Client: The target is SixA, a phosphohistidine phosphatase from a Planctomycetota bacterium, an enzyme that removes phosphate from histidine side chains on proteins. The sequence, possibly one domain of the protein, is: MRLYLVRHGDARPKSEDPQRHLSATGRTQAHRMADFLRPLGLRVGAIWHSTRVRAMETAACLSGAVTADDGLIERDDLAPKDPVDTMVRAVRKSDRDLMIVGHLPYLGNLASKLLTGDEEAVGLRFAPAAAICLRFDAQDGWRINWMVTPALAGGTAR
The binder is a nanobody, a single antibody domain, numbered straight along its chain. The starting design is: QVQLVESGGGLVQPGGSLRLSCVDSRSIAGAIALNWYRQAPGKERELVAALFPGTDPYYADSVKGRFTISRDNAKNTVYLQMRDLKPEDTAVYYCNLVLRGARGGNPWGQGTQVTVSS

A model of the two together, with the target as the first chain:
């Protein structure tokens, strides 16, 4: 099983946009990631995203590059500081690959919990719109398969 | 079943204009995003324009200032107005609606061919 964890793209400051839509930079970041992922032919059961507009918009950008059988699904347990244990159980019950678009620290805590059993054991750095693929098999458990950032995918930002 | 139909393509000279239309049997009013993609021969499909509710449209750098995405909810139609067309705009153009929770994903239509040549 493969699990794709994606941090939302850069968002407008709350002082300028109370709902914090993606900034122009954030839309570019998300589309660069979509372009990078498109030739990989990824297929997931669904793209789960948080209730935050910046996560929804990032998921929408990726939906043109990733085939999601059930489309985009909003979840109320993906807020930045929500507990991860409900999601750990949901991921373990899934018989299909999944993509989750969300926030820090949540995605780092989720990845650490899957990899080690301890949500605080591993610090994973997610740039805006960065994606991490985790892979599960019965022999080895959860492992990091790959990590990519929009800067690496586009070759333009440093 | 989703029936998404693109139209309005054709042969045009460089500098010319075309307006593409996309009609979907589903209501576009509830869509998370309304997109136009294109695929040139031997290339990957690329996003050209996207319209998100409550935000300004997104355009690929190659088409900024020349293409305009819009919608008409009453006609259930998405448009792509293309101006100052160039030979590198030659491609099959696809529209795509991103709907929350759509089973079977967001399927592609047949596309409409745009050919820009002198």
């Amino acid at each position: 099983m493969r699990l794709y964890l994606v941090r939302h793209g850069d968002a407008r400051p709350k002082s300028e946009d109370p709902q914090r839509h993606l900034s122009a930079t954030g839309r570019t970041q998300a589309h660069r990631m979509a372009d990078f992922l498109r030739p990989l032919g990824l297929r997931v059961g669904a793209i789960w995203h948080s209730t935050r507009v910046r996560a929804m918009e990032t998921a929408a950008c990726l939906s043109g590059a990733v085939t999601a059988d059930d489309g985009l699904i909003e979840r109320d347990d993906l807020a930045p500081k929500d507990p991860v244990d409900t999601m750990v159980r949901a991921v373990r019950k899934s018989d299909r690959d999944l993509m989750i678009v969300g926030h820090l620290p949540y995605l780092g805590n989720l990845a650490s919990k899957l990899l080690t059993g301890d949500e605080e054991a591993v610090g994973l750095r997610f740039a805006p719109a960065a994606a991490i693929c985790l892979r599960f098999d019965a022999q080895d458990g959860w492992r990091i398969n790959w990590m990519v950032t929009p800067a690496l995918a586009g070759g333009t930002a440093r | 079943q989703v029936q998404l139909v693109e139209s309005g393509g054709g042969l045009v000279q460089p500098g010319g204009s075309l307006r593409l239309s996309c009609v979907d049997s589903r209501s576009i009013a509830g869509a998370i995003a309304l997109n136009w993609y294109r695929q040139a021969p031997g290339k990957e499909r690329e996003l050209v324009a996207a319209l998100f509710p409550g935000t300004d449209p997104y355009y690929a750098d190659s088409v900024k200032g020349r293409f305009t995405i819009s919608r008409d909810n009453a006609k259930n139609t998405v448009y792509l107005q293309m101006r100052d067309l160039k030979p590198e705009d030659t491609a099959v153009y696809y529209c795509n609606l991103v709907l929350r929770g759509a089973r079977g994903g967001n399927p592609w239509g047949q596309g409409t061919q745009v050919t820009v040549s002198s």
Where does it sit on the target?

Consultant: On a face built from two target helices and a nearby loop and strand. One helix offers R27, T28 and H31; the other offers M56, E57, A60 and C61. Beside them lie the loop A68 to G71 and L72 on its strand. The binder's three variable loops, CDR1 to CDR3, cover most of this. In CDR1, I32 rests on M56. In CDR2, F52 lies against R27, E57 and C61, and Y58 against R27 and H31. In CDR3, V98 meets A60 and L72, R103 forms a salt bridge with D70, and the backbones of G101 and G104 hydrogen-bond to those of L72 and D69. Framework residue L47 also touches H31.

Client: How far can I trust what you say about binding?

Consultant: Take every effect on binding as a prediction drawn from modelled structures; nothing here is measured.

Client: Start with G104→R in CDR3. G104 pairs backbone to backbone with the target's D69. Would you expect the substitution to destabilise the complex?

Consultant: Yes, the complex is likely destabilised, and by a large margin. The model no longer places R104 against the target with any confidence. Glycine has no side chain, so a probable reason is that this close contact has no room for a long one. The baseline keeps G104.

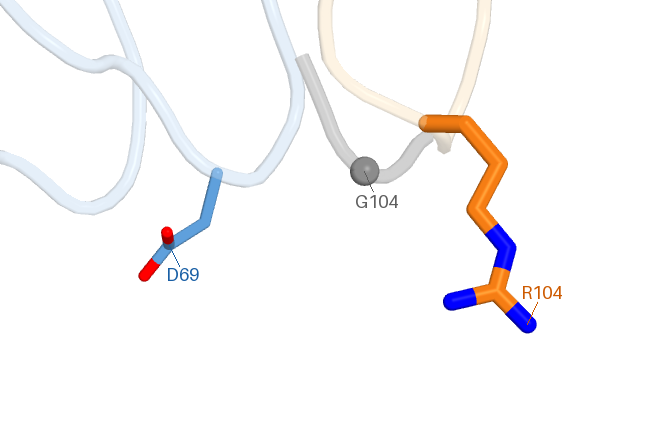
Close-up of G104→R, with the old side chain in gray, the new one in orange and the target's D69 in blue. Here and below, any dashes link polar atoms that lie close in one sampled model; the text follows the consensus of the predictions, so the two can differ.

Client: Next, T55→S in CDR2, where T55 leans on the target's H21. Does this variant bind better or worse than the baseline?

Consultant: Better; predicted binding improves. S55 makes only light contact with H21, R27 and E57. Serine is slightly smaller than threonine and keeps the hydroxyl, but contacts this faint don't really explain the gain. S55 joins the baseline.

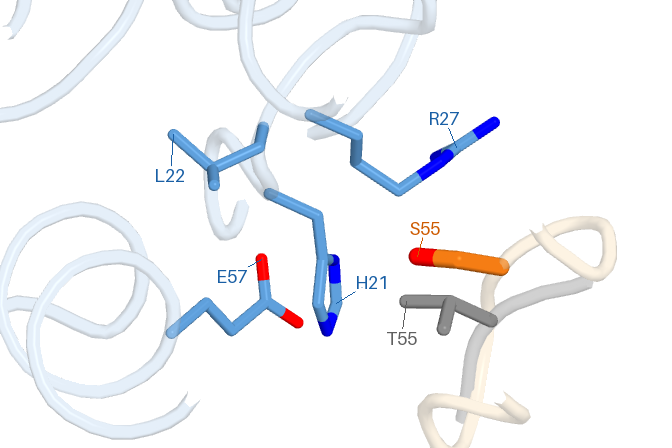
Close-up of T55→S beside the target's H21, L22, R27 and E57.

Client: Now a pair in CDR3, V98→I/G101→Q. V98 sits against A60, and G101 shares a backbone hydrogen bond with L72. I'm curious whether the pair holds the target more firmly than the baseline.

Consultant: No, far less firmly, by prediction. Neither I98 nor Q101 gets a reliable placement at the interface. Isoleucine is only a little larger than valine, while glutamine adds a whole polar side chain where glycine had none, so Q101 may be the greater burden. The pair can't settle that, and the baseline stays as it is.

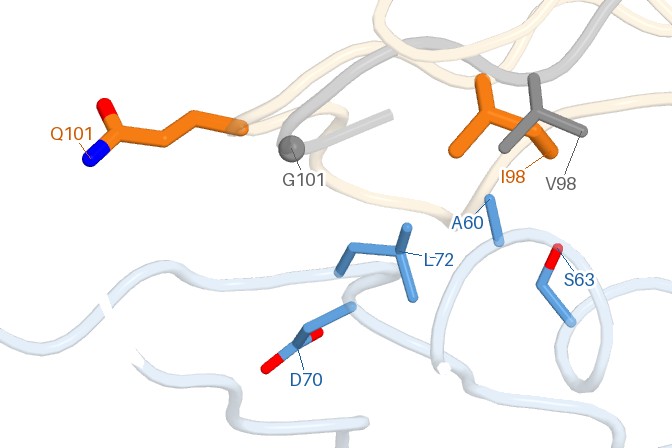
Close-up of V98→I/G101→Q with the target's A60, S63, D70 and L72.

Client: What about F52→L/G101→A? F52 touches R27, E57 and C61, and G101 still bonds to L72. Does the pair strengthen, weaken or preserve binding?

Consultant: Preserves it, by this estimate. L52 still reaches R27 and E57 but gives up C61, and A101 keeps the backbone bond to L72. Leucine remains greasy and alanine adds very little bulk, which probably explains why both are tolerated. With no gain, neither is carried forward.

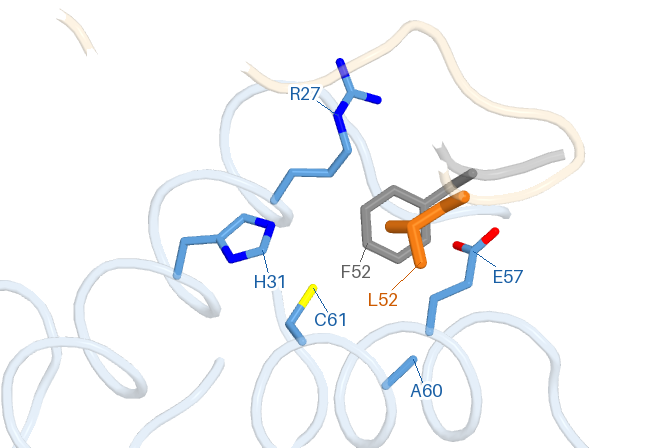
Close-up of F52→L near the target's R27, H31, E57, A60 and C61.

Client: In CDR1, I32 rests on M56. Would I32→A make the binder better?

Consultant: Probably not; it looks much worse. The model can't settle A32 against the target. Alanine is far smaller than isoleucine, so the likely loss is greasy contact with M56. I32 stays in the baseline.

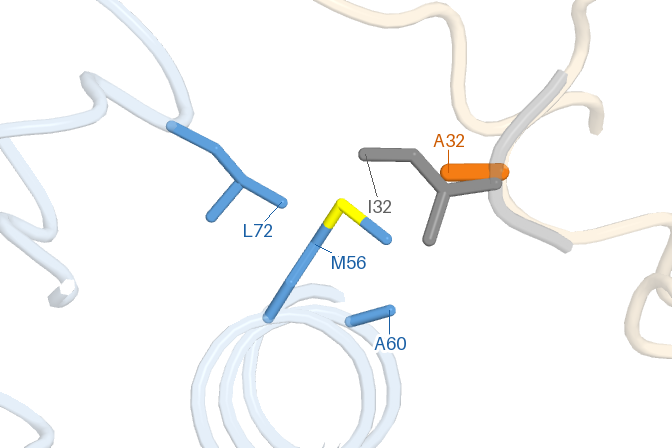
Close-up of I32→A, laid onto the earlier design's pose, with the target's M56, A60 and L72.

Client: Can I order D56→R/R100→K without worrying about losing binding? D56 lightly touches R27, and R100 brushes M56 and L72.

Consultant: No, binding likely drops, and heavily. Neither new side chain is placed with confidence. R56 would bring a positive charge towards the target's own positive R27, a plausible source of repulsion, whereas K100 keeps the charge it replaces. Still, the two substitutions aren't separated here. The baseline is unchanged.

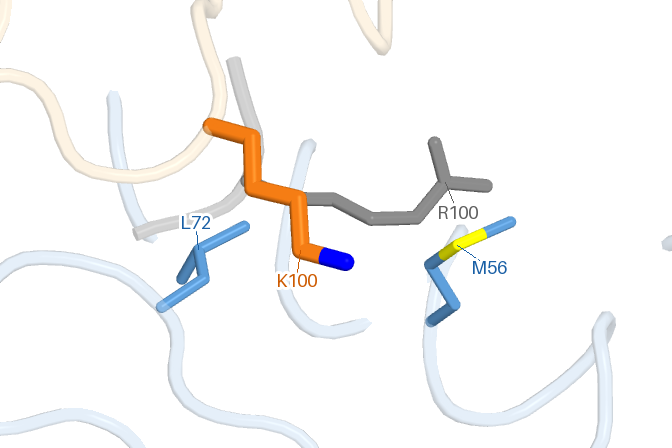
Close-up of R100→K with the target's M56 and L72.

Client: Consider Y58→M/R103→H. Y58 lies on H31, and R103 holds D70 through a salt bridge. Does this destabilise the complex?

Consultant: No, its predicted stability likely stays the same. M58 spreads over R27, T28 and H31, and R100 now rests on M56. Against that, H103 only grazes D70, and the G101 bond to L72 disappears. The gains and losses may roughly cancel. The baseline keeps Y58 and R103.

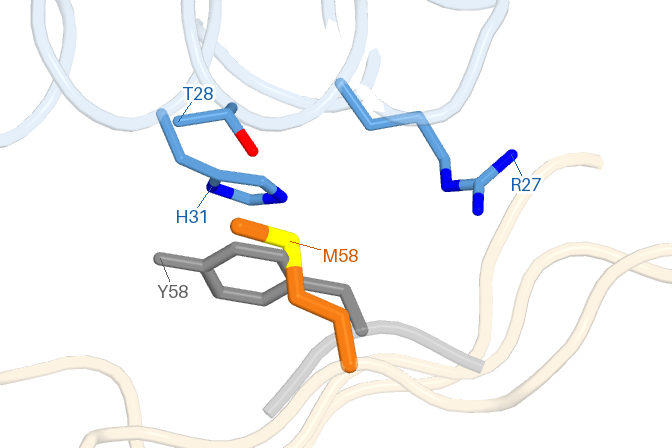
Close-up of Y58→M with the target's R27, T28 and H31.

Client: L99 in CDR3 has no steady contact with the target. Is the L99→Y variant better or worse than the baseline?

Consultant: Better; predicted binding improves. Yet Y99 makes only a faint contact with L72. Elsewhere, the backbone of D56 gains a hydrogen bond to R27. Tyrosine is larger and more polar than leucine, but the contacts give no clear reason for the gain. Y99 enters the baseline.

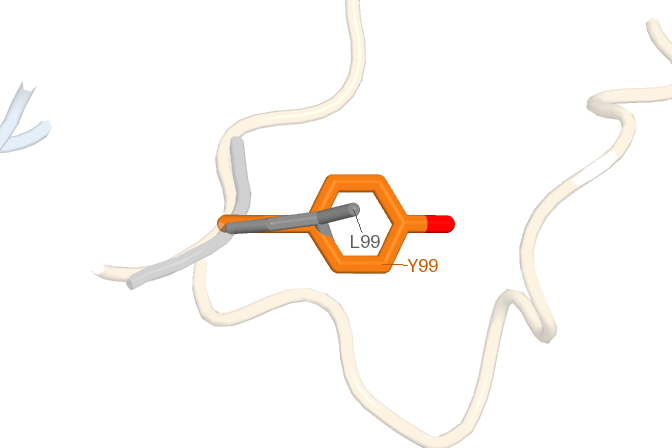
Close-up of L99→Y, with no target residue near enough to be drawn.

Client: Back to G101, with its backbone bond to L72. Does G101→L leave the target bound more firmly?

Consultant: No, much less firmly, according to the model. L101 finds no dependable position. This substitution stands alone, so the loss belongs to it. A101 was tolerated earlier, so side-chain size is the likely problem. G101 remains.

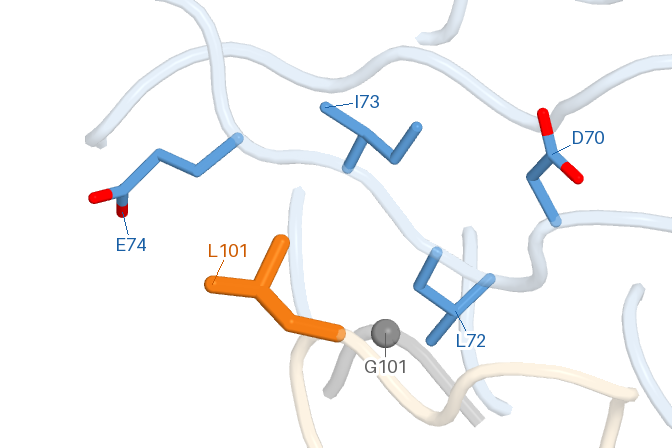
Close-up of G101→L, laid onto the earlier design's pose, with the target's D70, L72, I73 and E74.

Client: And I32→V/G105→K? I32 now touches both M56 and A60, while G105 lightly meets A68 and D69. Stronger, weaker or the same?

Consultant: Much weaker, by this estimate. Neither V32 nor K105 is positioned reliably. Valine loses a little greasy bulk, while lysine puts a long charged chain where there was none. Either could contribute, and the pair doesn't show which matters more. Both original residues stay.

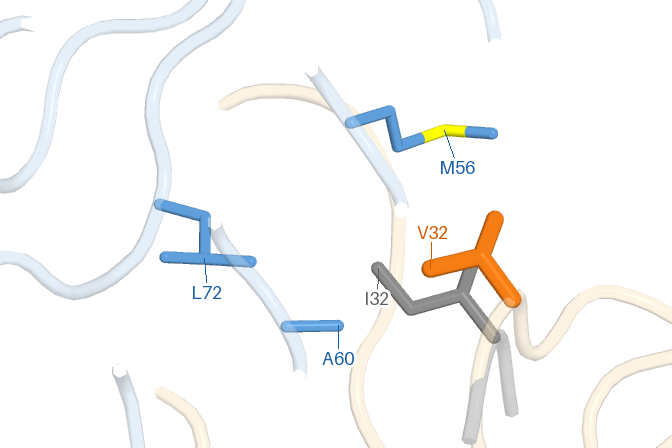
Close-up of I32→V with the target's M56, A60 and L72.

Client: A102 in CDR3 brushes D69, D70 and G71. Would A102→T make the binder better?

Consultant: Probably not; predicted binding looks unchanged. T102 makes the same light contacts. R103 does form a salt bridge with D70 that the current baseline's model lacks, but the ranking hardly moves. Threonine is only modestly larger than alanine, which fits a neutral result. A102 stays.

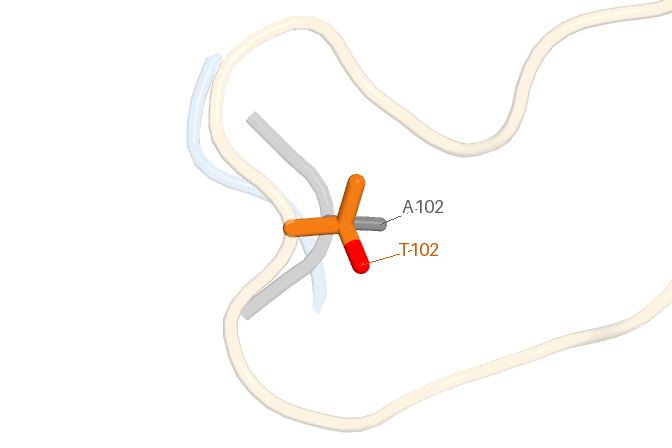
Close-up of A102→T, with no target residue near enough to be drawn.

Client: Can I order Y58→W/G104→D without risking binding? Y58 lies against H31, and G104 shares its backbone bond with D69.

Consultant: No, binding likely drops, by a large amount. The model loses confidence in both positions. D104 would set a negative charge near the target's negative D69, a possible cause of repulsion, and R104 failed here too. W58's own effect stays unknown. The baseline keeps Y58 and G104.

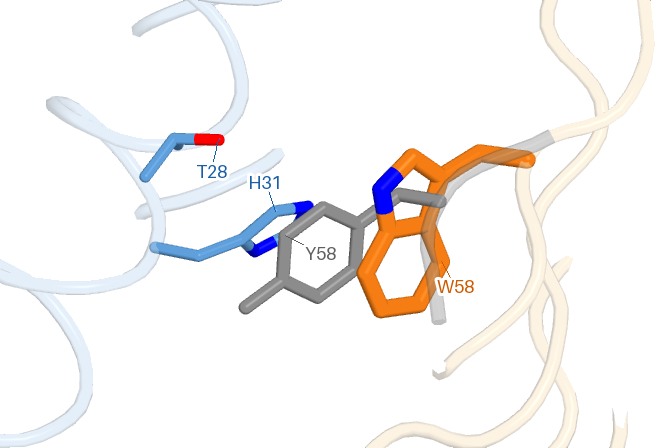
Close-up of Y58→W with the target's T28 and H31.

Client: Now A33→M/D56→E. A33 only grazes A60, and the backbone of D56 bonds to R27. Would the pair destabilise the complex?

Consultant: No, the complex is likely stabilised. M33 now lies against H31, A60 and C61, E56 keeps the backbone bond to R27, and R103 pairs with D70. Methionine's longer, greasy side chain probably helps fill this patch, though the pair is untested as singles. M33 and E56 both join the baseline.

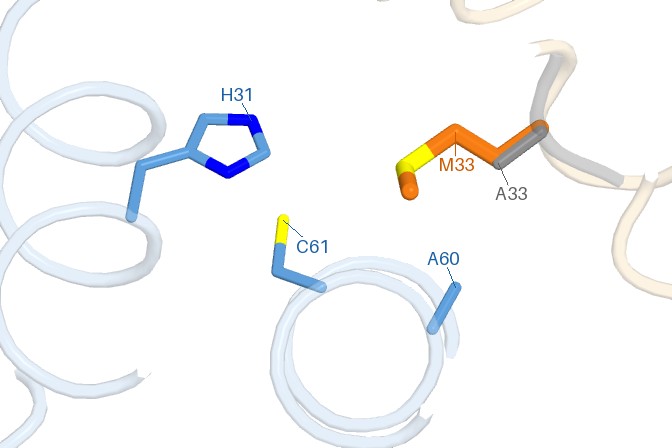
Close-up of A33→M with the target's H31, A60 and C61.

Client: Next, R100→Y/R103→F. R100 lightly touches M56, L72 and E74, and R103 has its salt bridge with D70. Better or worse than the baseline?

Consultant: Much worse; predicted binding drops sharply. Y100 gains a hydrogen bond to H49 and rests on H49 and L72. F103, being uncharged, can only graze D69 and D70, and the G101 bond to L72 goes. But the H103 variant lost those same two bonds and held steady, so their loss alone doesn't explain this. Both arginines stay.

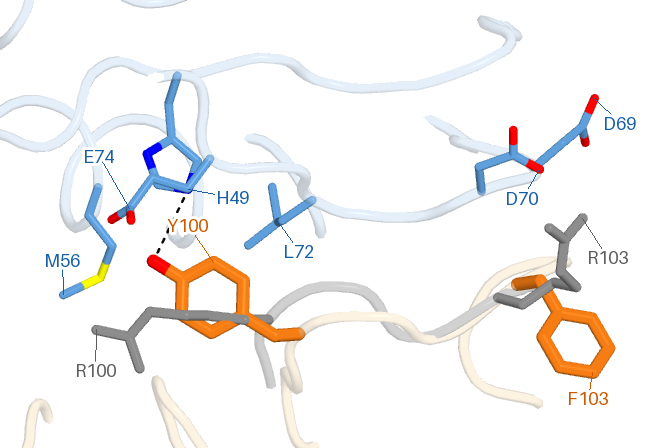
Close-up of R100→Y/R103→F with the target's H49, M56, D69, D70, L72 and E74.

Client: M33 sits on H31, A60 and C61, and G101 bonds to L72. Is M33→E/G101→R held more firmly?

Consultant: No, far less firmly, by prediction. Neither E33 nor R101 settles at the interface. Glutamate swaps a greasy side chain for a charged one beside A60 and C61, and arginine is another bulky residue at 101. Both probably hurt, but their shares can't be separated. The baseline is unchanged.

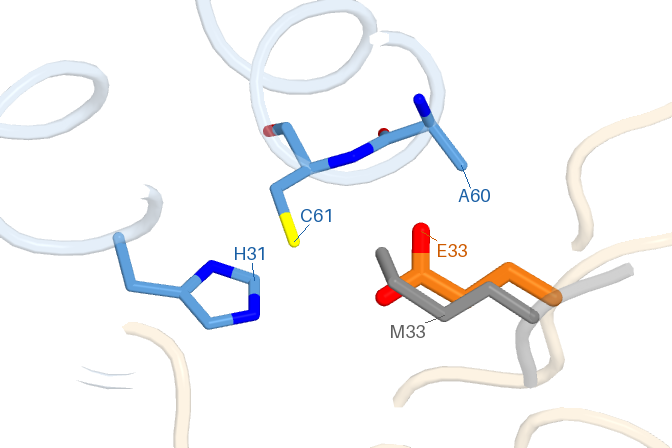
Close-up of M33→E with the target's H31, A60 and C61.

Client: Then F52→M/G54→Y in CDR2. F52 touches R27, E57 and C61, while G54 has no steady contact. Does this strengthen, weaken or preserve binding?

Consultant: Strengthens it, by this estimate. M52 keeps only E57, and Y54 lightly meets R12. The neighbouring S55 now hydrogen-bonds to R12 and rests on R27. Those new polar contacts may outweigh what M52 gives up, though neither substitution can claim the gain alone. M52 and Y54 enter the baseline.

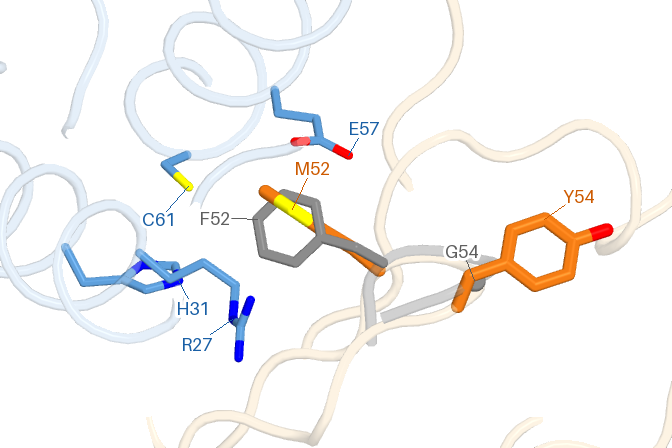
Close-up of F52→M/G54→Y with the target's R27, H31, E57 and C61.

Client: Would Y54→F/Y58→R make the binder better? Y54 brushes R12, and Y58 lies on H31.

Consultant: Probably not; it looks much worse, despite added contacts. F54 reaches H21 and bonds to R12 through its backbone, R58 bonds to T28 and touches H31, M52 meets R27, and V98 meets L72. M33 loses H31. One possible cost is R58's positive charge near R27, but the contacts don't explain so large a drop. Both tyrosines stay.

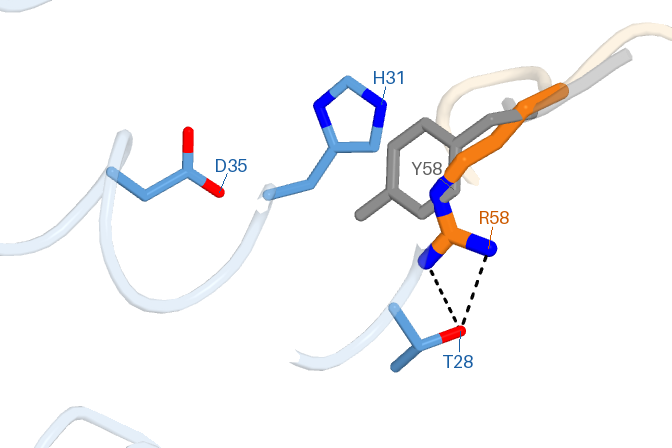
Close-up of Y58→R with the target's T28, H31 and D35.

Client: So which design comes out best overall?

Consultant: The current baseline, with A33→M, F52→M, G54→Y, T55→S, D56→E and L99→Y. It is predicted to bind far better than the starting design, and its modelled interface is confident. Its sequence is: QVQLVESGGGLVQPGGSLRLSCVDSRSIAGAIMLNWYRQAPGKERELVAALMPYSEPYYADSVKGRFTISRDNAKNTVYLQMRDLKPEDTAVYYCNLVYRGARGGNPWGQGTQVTVSS

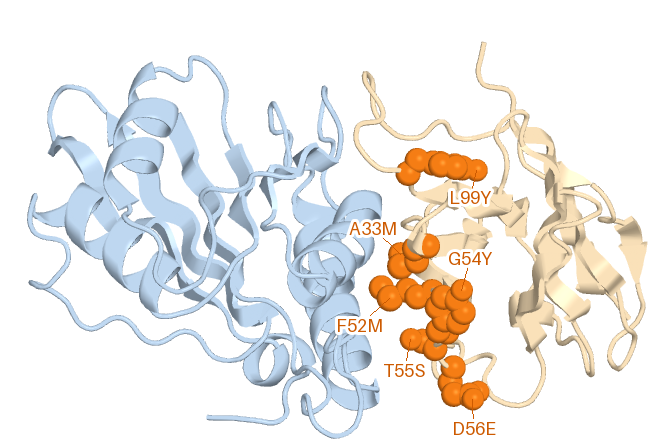
The whole final complex, with the target in pale blue, the binder in pale orange and the side chains that differ from the start as orange spheres.

Client: What does this target want from a binder?

Consultant: The predictions favor greasy side chains over the helix patch of M56, A60 and C61. Keep isoleucine at 32, since alanine alone fails there, and methionine at 33, though its gain came alongside E56. At 52, phenylalanine, leucine and methionine all look workable. At 58, keep tyrosine on H31; methionine seems tolerable, while tryptophan and arginine appeared only in failing pairs.

Near R12 and R27, small, polar S55 suits the site, and an acidic residue at 56 looks safer than arginine. In CDR3, keep 101 tiny: glycine or alanine holds, leucine alone fails, and glutamine and arginine fail in pairs. Keep glycine at 104, where arginine alone fails. R103 can pair with D70, but that salt bridge doesn't look decisive. Y99 helps for reasons the contacts leave unclear. Above all, avoid bulk at 101 and 104, and be wary of charge at 33 and of extra positive charge facing R27.